The target is the CRISPR-associated endoribonuclease Cas2 from Bacillota, and the sequence shown may be one domain of it. The binder is an antibody Fv, modelled against a site spanning helix, strand and the target's C-terminal tail.

Target sequence: MNRITNNVTLVCYDISNDKLRRKIDNCLKDYGIRLQYSVFLCRIEQTGVERLRRKLANIHSQFEKEYNPRDSLIFVEHIPECQIEFFFDKGIKLSNQEYKIF

Starting design: VH: EVQLVESGGGLVQPGGSLRLSCAASGFFDEDYGMSWVRQAPGKGLEWVASINYDGSTTDYADSVKGRFTISADTSKNTAYLQMNSLRAEDTAVYYCARLVIYLLLFDLWGQGTLVTVSS VL: DIQMTQSPSSLSASVGDRVTITCRASQDIKSWLAWYQQKPGKAPKLLIYSASRLQSGVPSRFSGSGSGTDFTLTISSLQPEDFATYYCQQGANSPLTFGQGTKVEIK

A model of the two together, with the target as the first chain:
């Protein structure tokens, strides 16, 4: 049975180190599209989120000596796409799209 | 450095069958799948079918549903396209392509194999 | 289904020219858009993904822009190896669909 999802995961980050930020961006480019400078929209299922978490954790571990306690990365999962609004663009909301999770 | 190599193309009569194979020279993780994309002579590209790497999820273009079956043998790093009830309009070069699952695009392509359906 | 319409269907250009190819989706596809290059007798090659990201190994003279329904592939200074057919492809919805192609020829 094929599964179609209209829920997305947002990955939002605030990273001070330029090299770490580039590595995070380079990892996320395979999981979704950019909505804002440091926000990716990802059409990923639960096992995909776990793989992404592992990859990001590995990248972060490479920068332990350069740790900045103000750095953050958050996952916001299970968002109906239609609940995302571009407020300054006349309140345009993202439409739900049907796609196949493979 | 992964490469994809198609095989199994040829000449077949309408109503006949063919099985295409796509061998990958390396292993893909679960973020990748395999797809078939075809191109009729002098025409554009048409997506045909896709499968995730463990074989649990498939999808087909409406033009081939019920006639074509995509499958995978992960032990051999090989995907297959079983084509039944072939029609003249199925005549095309068939490309095997690696699917980037979360982006739904094709980042690696084989060289193609020609299928000709003619009396 | 999402229809992808490219323009022009063909163009003639000289080496060194700036070339622009457009692609329009029949509905909003955000940035779920890829561009491919295909030379005669060869398989397509991915150039641009997520509308604007350059694939590894692709020359920087290629760039992509757009979101929503209108997209552009630009070649800033056409080279002899760039004479080919270019296709856009949407990854927003199944079925995955391609534009009809744009053939770039020597003037």
């Amino acid at each position: 049975m094929n599964r179609i999802t209209n829920n997305v995961t947002l990955v939002c980050y605030d990273i001070s180190n330029d090299k770490l930020r580039r590595k995070i961006d380079n990892c996320l480019k395979d999981y979704g599209i950019r909505l804002q400078y440091s926000v990716f929209l990802c059409r990923i299922e639960q096992t995909g989120v776990e793989r992404l978490r592992r990859k990001l954790a590995n990248i972060h571990s490479q920068f332990e000596k350069e740790y900045n306690p103000r750095d953050s990365l958050i996952f916001v999962e299970h968002i109906p796409e239609c609940q995302i609004e571009f407020f300054f663009d006349k309140g345009i909301k993202l439409s739900n799209q049907e796609y196949k999770i493979f | 450095e992964v490469q994809l190599v198609e095989s199994g193309g040829g000449l077949v009569q309408p109503g006949g069958s063919l099985r295409l194979s796509c061998a990958a020279s390396g292993f893909f993780d679960e973020d990748y799948g395999m797809s078939w994309v075809r191109q009729a002579p002098g025409k554009g590209l048409e997506w045909v079918a896709s499968i995730n790497y463990d074989g649990s999820t498939t999808d087909y273009a409406d033009s081939v549903k019920g006639r074509f079956t995509i499958s995978a043998d992960t032990s051999k790093n090989t995907a297959y396209l079983q084509m039944n009830s072939l029609r003249a309009e199925d005549t095309a070069v068939y490309y095997c392509a690696r699917l980037v699952i979360y982006l739904l695009l094709f980042d690696l392509w084989g060289q193609g194999t020609l299928v000709t359906v003619s009396s | 289904d999402i229809q992808m319409t490219q323009s022009p269907s063909s163009l003639s250009a000289s080496v060194g020219d700036r070339v622009t190819i457009t692609c329009r989706a029949s509905q909003d596809i955000k940035s779920w858009l890829a561009w491919y290059q295909q030379k005669p007798g060869k398989a397509p090659k991915l150039l641009i993904y997520s509308a604007s990201r350059l694939q590894s190994g692709v020359p920087s003279r290629f760039s992509g822009s757009g979101s929503g329904t209108d997209f552009t592939l630009t070649i800033s200074s056409l080279q002899p190896e760039d004479f080919a057919t270019y296709y856009c492809q949407q990854g927003a919805n199944s079925p995955l669909t391609f534009g009809q192609g744009t053939k770039v020829e020597i003037k």

All structures and outcomes here are computed, and none has been confirmed by experiment. Numbering runs sequentially along each chain, not by an antibody scheme. Binder residues are marked heavy-chain or light-chain, and unmarked residues belong to the target. Each round edits the parent sequence, the best design so far.

Problem: Round 1 makes light-chain Y49E + G91W. The tyrosine rests against Lys29, and the glycine's backbone hydrogen-bonds to Arg43. How does the complex respond?

Solution: The pair is predicted to diminish binding sharply, and the parent stays. No reliable arrangement emerges. Glutamate could in principle pair with Lys29, but tryptophan may crowd the backbone contact with Arg43.

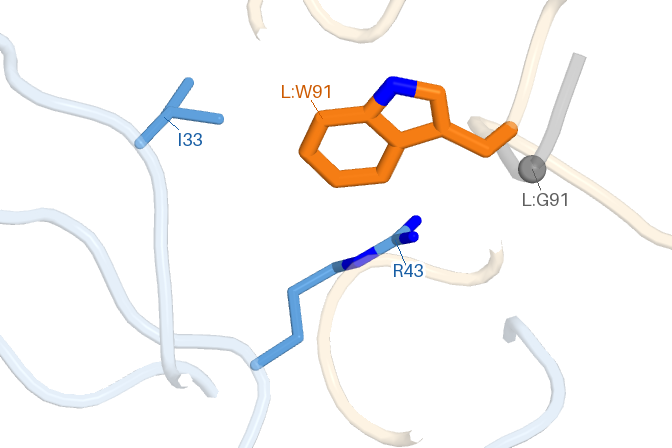
Light-chain G91W near Ile33 and Arg43, with the old side chain gray, the new one orange and target residues blue, as in all close-ups. These views use one predicted model apiece and draw its polar contacts as dashes; some don't hold up in repeat predictions, and the text doesn't count them.

Problem: Heavy-chain Ser50 touches Phe102, and light-chain Ser31 touches Ile33. What comes of enlarging both in round 2, with heavy-chain S50W + light-chain S31W?

Solution: This is a far poorer predicted binder and is dropped. Its placement is uncertain, perhaps because spaces that fit serine cannot hold an indole ring.

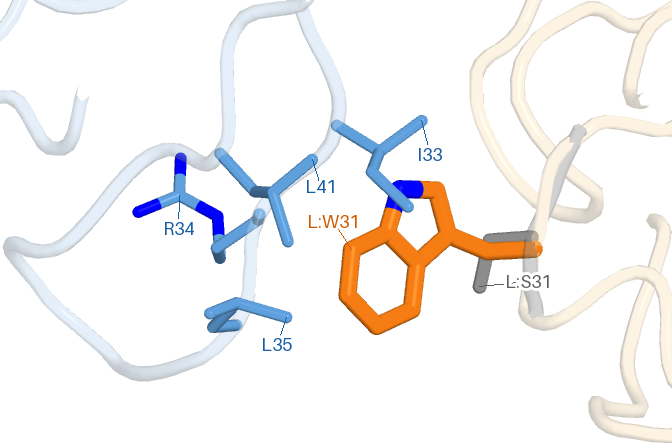
Light-chain S31W, overlaid on the parent pose, near Ile33, Arg34, Leu35 and Leu41.

Problem: Round 3 tries heavy-chain N52D + Y102G. The asparagine meets Phe102, while the tyrosine lies against Tyr31 and Ile44 and hydrogen-bonds to Glu45 and Arg51. What is the effect?

Solution: The calculation disfavors it, so the parent stands. The binder shifts, the aspartate finds no lasting partner, and the glycine only grazes the target. Losing a ring that supplies both packing and hydrogen bonds probably contributes.

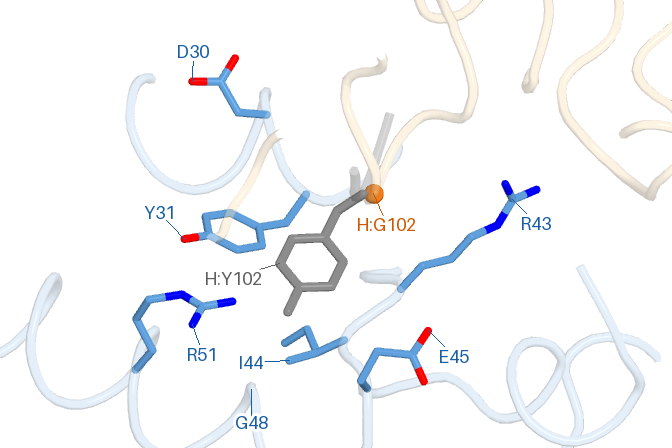
Heavy-chain Y102G near Tyr31, Arg43, Ile44, Glu45 and Arg51.

Problem: Heavy-chain Ile51 skims Phe102, and heavy-chain Leu104 sits against it. How does round 4, heavy-chain I51E + L104E, fare?

Solution: It is predicted to be very damaging and is discarded. No dependable complex is modelled. Charges likely suit this aromatic neighborhood poorly, and replacing the isoleucine may also disturb the antibody's own packing.

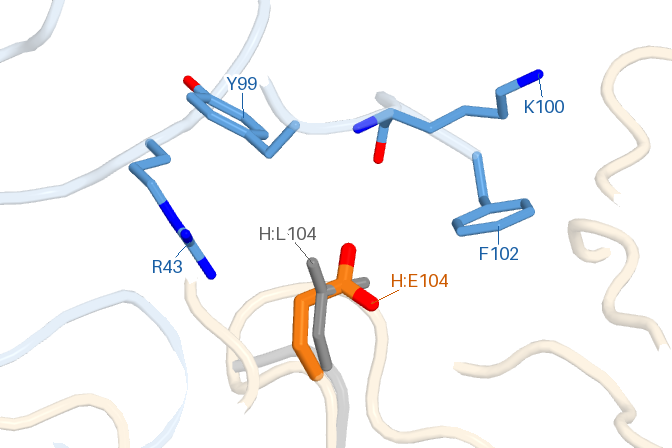
Heavy-chain L104E, overlaid on the parent pose, near Arg43, Tyr99, Lys100 and Phe102.

Problem: Round 5 introduces two amides, heavy-chain D59N + light-chain Y49N. The aspartate contacts Lys100 and Phe102, and the tyrosine contacts Lys29. What changes?

Solution: The edits are predicted to destabilize the complex and are not kept. The binder moves, the new residues merely brush Met1 and Lys29 respectively, and several heavy-chain contacts with the tail vanish. Asparagine may be too short to replace the ring against Lys29.

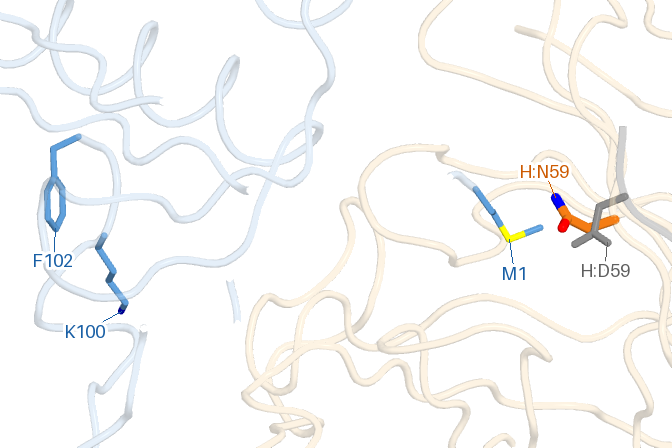
Heavy-chain D59N near Met1, Lys100 and Phe102.

Problem: Heavy-chain Thr57 touches Lys100 and Phe102. Light-chain Arg53 forms a salt bridge with Asp25 and leans on Lys29, close to the like-charged Arg34. What does round 6, heavy-chain T57S + light-chain R53D, do?

Solution: It is predicted to boost binding and becomes the parent sequence. The aspartate forms a salt bridge with Lys29, while the serine only skims the target's N-terminus. Reversing the charge beside two basic residues plausibly outweighs the lost Asp25 bridge and lost light-chain hydrogen bonds to Ser95 and Gln97, though neither edit is tested alone.

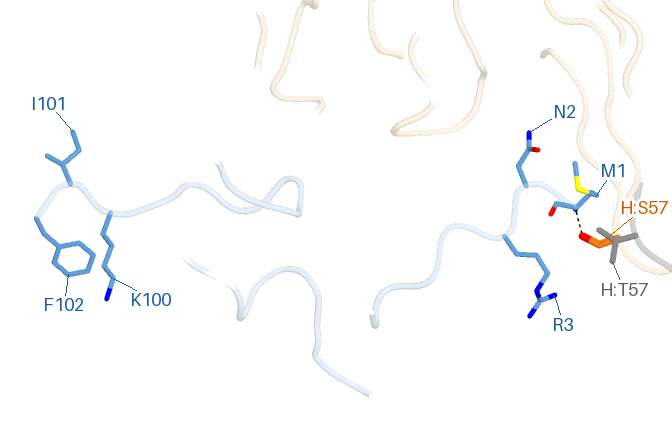
Heavy-chain T57S near Met1, Asn2, Arg3, Lys100 and Phe102.

Problem: Round 7 pairs heavy-chain L99I + light-chain S31D. The leucine has no consistent target contact in this parent, and the serine adjoins Ile33. How do they score?

Solution: The calculation strongly disfavors them, and the parent is retained. The binder has no trustworthy position. A carboxylate against Ile33 could be costly, or the branched isoleucine could reshape heavy-chain CDR3.

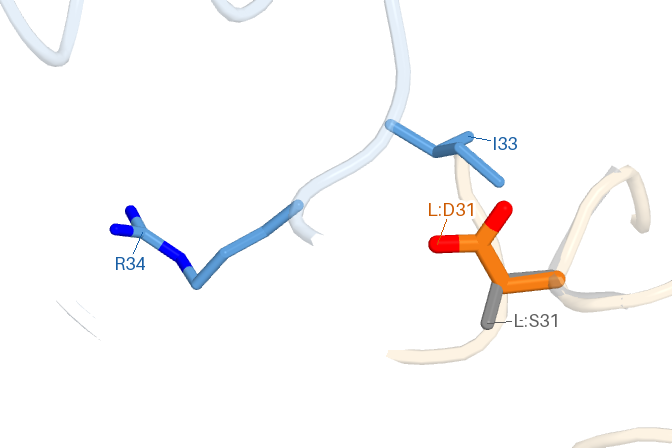
Light-chain S31D, overlaid on the parent pose, near Ile33 and Arg34.

Problem: Heavy-chain Leu104 now grazes Arg43, while light-chain Lys30 lies along Ile33 and forms a salt bridge with Glu81. What follows in round 8 from heavy-chain L104D + light-chain K30I?

Solution: Predicted binding falls steeply, and the edits are rejected. The docking is unresolved. Isoleucine cannot keep the Glu81 bridge, and an acid may be unwelcome in the leucine's place, as round 4 also suggests.

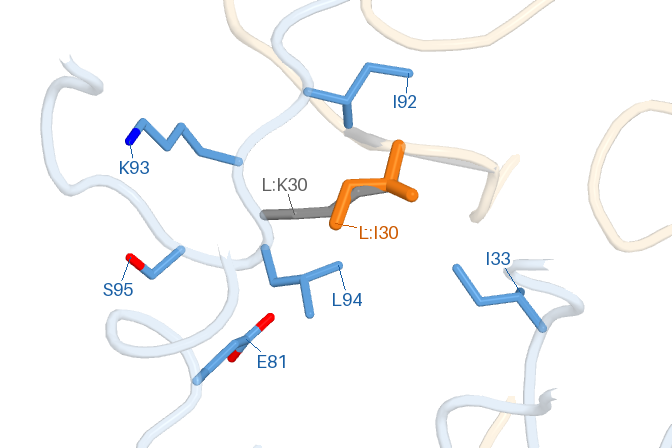
Light-chain K30I, overlaid on the parent pose, near Ile33, Glu81, Ile92 and Leu94.

Problem: Round 9 makes heavy-chain Y102W + light-chain W32G. The tyrosine contacts Tyr31, Ile44, Glu45 and Arg51, and the tryptophan covers Gly32, Ile33, Leu41 and Arg43. What is the result?

Solution: The variant is a much poorer predicted binder and is set aside. No clear pose forms. Glycine removes a broad packing surface, and the new tryptophan lacks tyrosine's hydroxyl, so either edit could be responsible.

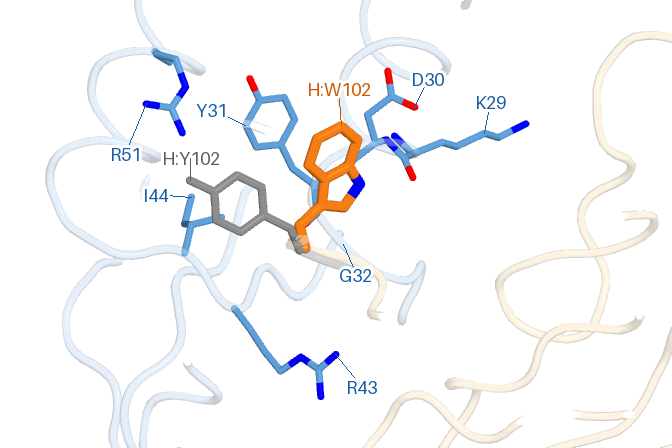
Heavy-chain Y102W, overlaid on the parent pose, near Tyr31, Arg43, Ile44 and Arg51.

Problem: Heavy-chain Asp31 hydrogen-bonds to Tyr31 and forms salt bridges with Arg51 and Lys55. Light-chain Trp32 covers the Ile33 patch. How does round 10, heavy-chain D31N + light-chain W32I, compare?

Solution: It is predicted to destabilize the complex greatly, leaving the parent in place. The modelled arrangement is unreliable. Asparagine gives up the charge behind both bridges, and isoleucine probably cannot replace a flat ring.

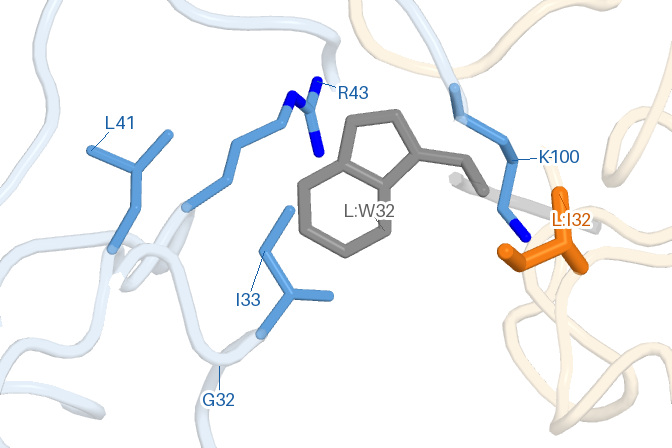
Light-chain W32I near Gly32, Ile33, Leu41 and Arg43.

Problem: Round 11 installs two leucines, heavy-chain V100L + light-chain A92L. The valine just reaches Asp30, and the alanine's backbone hydrogen-bonds to Arg43. What happens?

Solution: The pair is predicted to be advantageous and is carried forward. The heavy-chain leucine settles against Asp30, and the light-chain leucine reaches Gln97 while keeping the backbone bond. Heavy-chain Asp29 also gains a salt bridge with Lys55. The slightly longer side chains probably fill spare room.

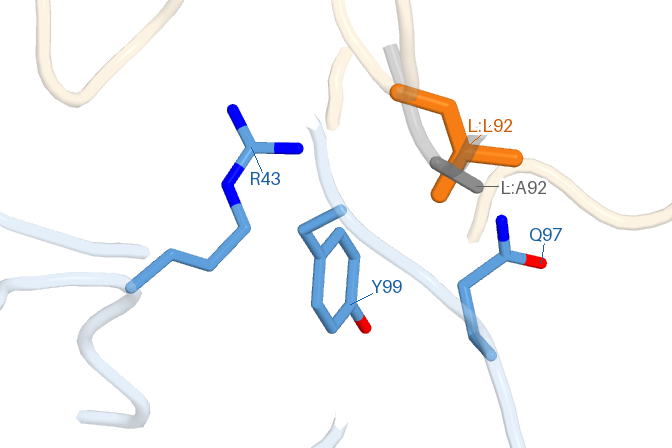
Light-chain A92L near Arg43, Gln97 and Tyr99.

Problem: Round 12 tests heavy-chain D59E + Y102S. The aspartate touches Phe102. The tyrosine contacts Tyr31, Ile44 and Gly48 and hydrogen-bonds to Arg51 and, through its backbone, Arg43. Where does this lead?

Solution: It is predicted to diminish binding and is not adopted. Glutamate still meets Phe102, and serine holds Tyr31 and Arg43 but loses Ile44, Gly48 and Arg51. Hydrogen bonds from heavy-chain Ser57 and Thr58 to the tail also disappear. As in round 3, a small residue seems unable to span the tyrosine's site.

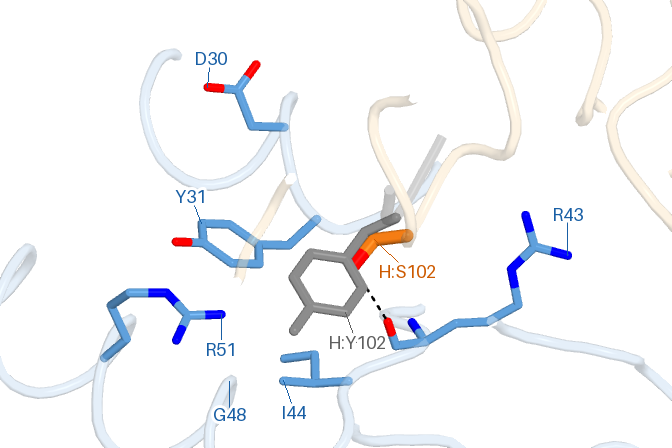
Heavy-chain Y102S near Tyr31, Arg43, Ile44, Gly48 and Arg51.

Problem: Light-chain Asp53 pairs with Lys29, and light-chain Leu92 contacts Gln97 and Arg43. What does round 13 yield with light-chain D53S + L92K?

Solution: The edits are predicted to be highly damaging, and the parent remains. The binder shifts and the serine scarcely reaches Lys29. The lysine keeps the Arg43 backbone bond but leaves Gln97 and approaches Arg3. A lost salt bridge and added repulsion likely act together.

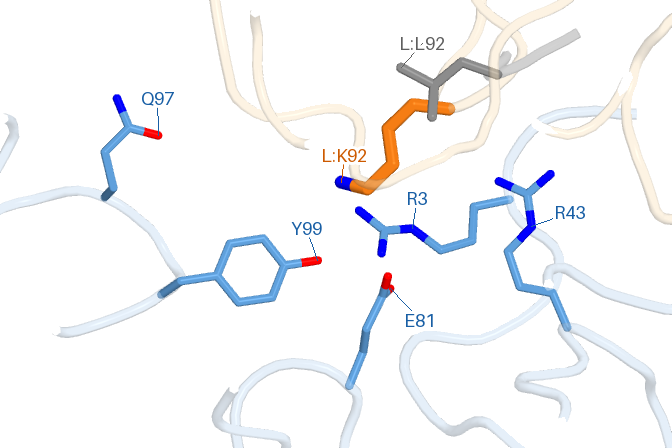
Light-chain L92K near Arg3, Arg43 and Gln97.

Problem: Round 14 brings light-chain W32F + S94D. The tryptophan lies over Gly32, Ile33 and Arg43, and the serine meets Lys100 and Phe102. How is binding expected to respond?

Solution: This is a poorer predicted binder and goes no further. Phenylalanine keeps Ile33 and Arg43 but loses Gly32, and aspartate contacts Asn2 instead of the tail. The smaller ring appears to be only a partial substitute, although the aspartate may share the cost.

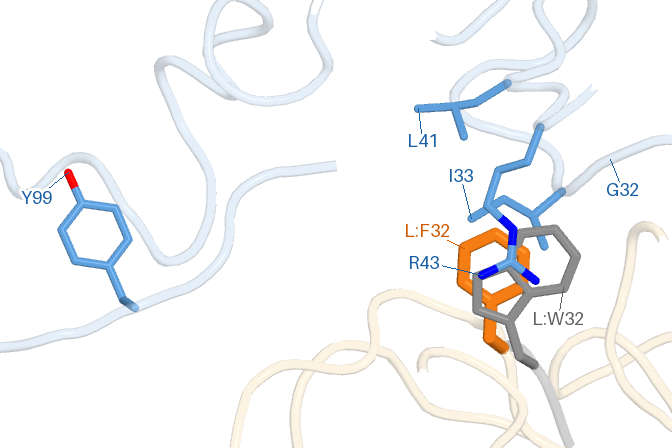
Light-chain W32F near Gly32, Ile33, Leu41 and Arg43.

Problem: Heavy-chain Ser50 borders Phe102, and light-chain Trp32 spans Gly32, Ile33 and Arg43. What is the verdict on round 15, heavy-chain S50M + light-chain W32D?

Solution: It is heavily disfavored by the calculation and is dropped. No convincing complex appears. Aspartate might attract Arg43 but offers Ile33 little nonpolar surface, and methionine may crowd Phe102.

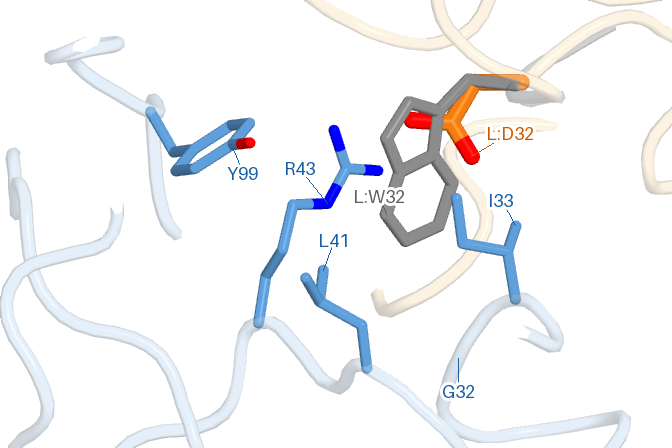
Light-chain W32D, overlaid on the parent pose, near Gly32, Ile33 and Arg43.

Problem: Round 16 combines heavy-chain L100F + light-chain L92K. The first leucine rests on Asp30, and the second contacts Gln97 and Arg43. What do the replacements do?

Solution: They are predicted to diminish binding greatly, so both leucines stay. Phenylalanine still touches Asp30, and lysine again keeps the backbone bond but loses Gln97. Heavy-chain Asp31 loses its hydrogen bond to Tyr31. Two large losses with this lysine suggest that a positive charge is unsuitable here, though it is never tested alone.

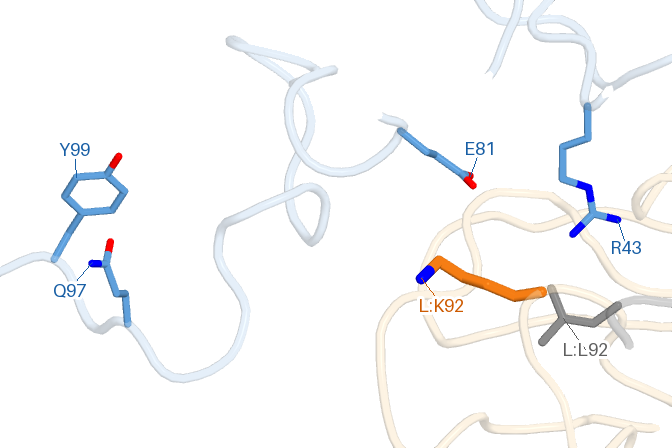
Light-chain L92K near Arg43, Glu81, Gln97 and Tyr99.

Problem: Heavy-chain Asp29 forms a salt bridge with Lys55, and heavy-chain Leu103 lies against Asp30 and Gly32. What comes of round 17, heavy-chain D29G + L103P?

Solution: The complex is predicted to be severely destabilized, and the parent is kept. The binder's position is indeterminate. Glycine forfeits the bridge, and proline may distort the loop that carries heavy-chain Tyr102.

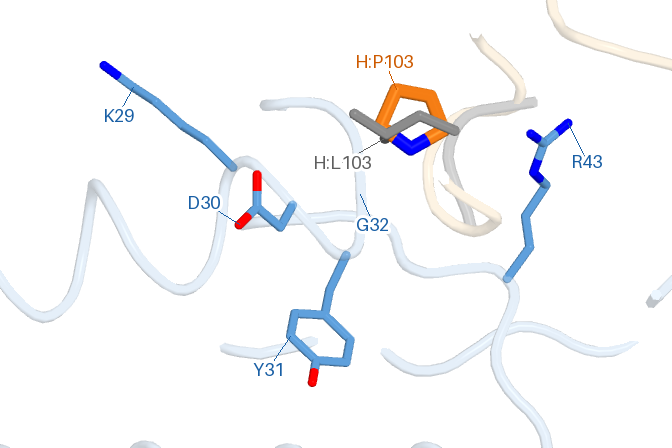
Heavy-chain L103P, overlaid on the parent pose, near Asp30, Tyr31 and Gly32.

Problem: Round 18 makes heavy-chain L105N + light-chain S31T. The leucine has no regular target contact, and the serine touches Ile33. How does the design fare?

Solution: It is a better predicted binder and becomes the parent sequence. The asparagine also stays clear of the target, the threonine only brushes Ile33, and heavy-chain Leu104 gains contact with Arg43. These contacts do not readily explain the gain, which may reflect a subtle loop adjustment.

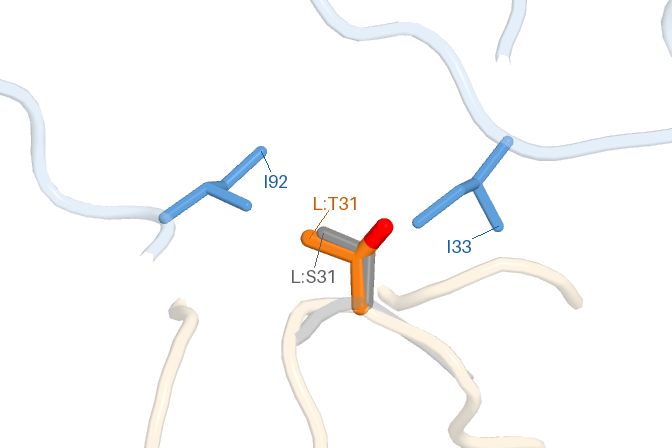
Light-chain S31T near Ile33 and Ile92.

The best design overall carries heavy-chain T57S + V100L + L105N and light-chain S31T + R53D + A92L. It is a far better predicted binder than the start, with a confidently modelled interface.

Final design: VH: EVQLVESGGGLVQPGGSLRLSCAASGFFDEDYGMSWVRQAPGKGLEWVASINYDGSSTDYADSVKGRFTISADTSKNTAYLQMNSLRAEDTAVYYCARLLIYLLNFDLWGQGTLVTVSS VL: DIQMTQSPSSLSASVGDRVTITCRASQDIKTWLAWYQQKPGKAPKLLIYSASDLQSGVPSRFSGSGSGTDFTLTISSLQPEDFATYYCQQGLNSPLTFGQGTKVEIK

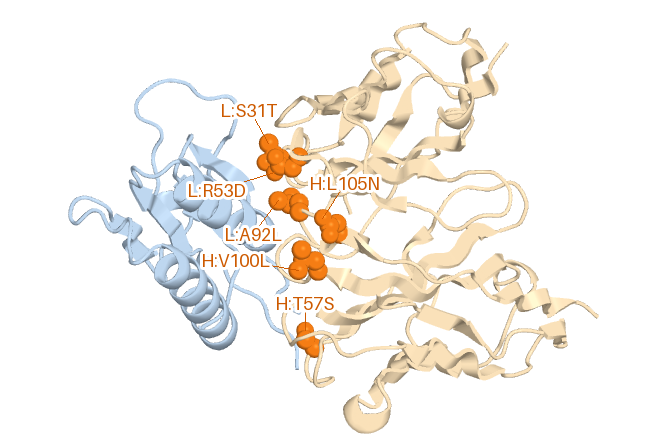
The whole final complex, with the target pale blue, the binder pale orange and side chains that differ from the start as orange spheres.

The predictions favor two aromatic anchors: heavy-chain Tyr102 against Tyr31, Ile44 and Arg51, and light-chain Trp32 across Gly32, Ile33, Leu41 and Arg43. Around them they favor matched charges, with acids at heavy-chain 29 to 31 for Arg51 and Lys55, light-chain Asp53 for Lys29, and light-chain Lys30 for Glu81. Leucines suit heavy-chain 100, 103 and 104 and light-chain 92, while the backbone of light-chain 91 and 92 holds Arg43. Small polar residues at heavy-chain 50 and 57 and light-chain 94 fit around Phe102, and threonine fits at light-chain 31.

Because every edit comes with a partner, these preferences are inferences. The calculations argue against replacing either anchor, removing paired charges, or putting bulk at heavy-chain 50 or light-chain 31 and 91. They also disfavor acids at heavy-chain 104 or light-chain 31, proline at heavy-chain 103, and lysine at light-chain 92.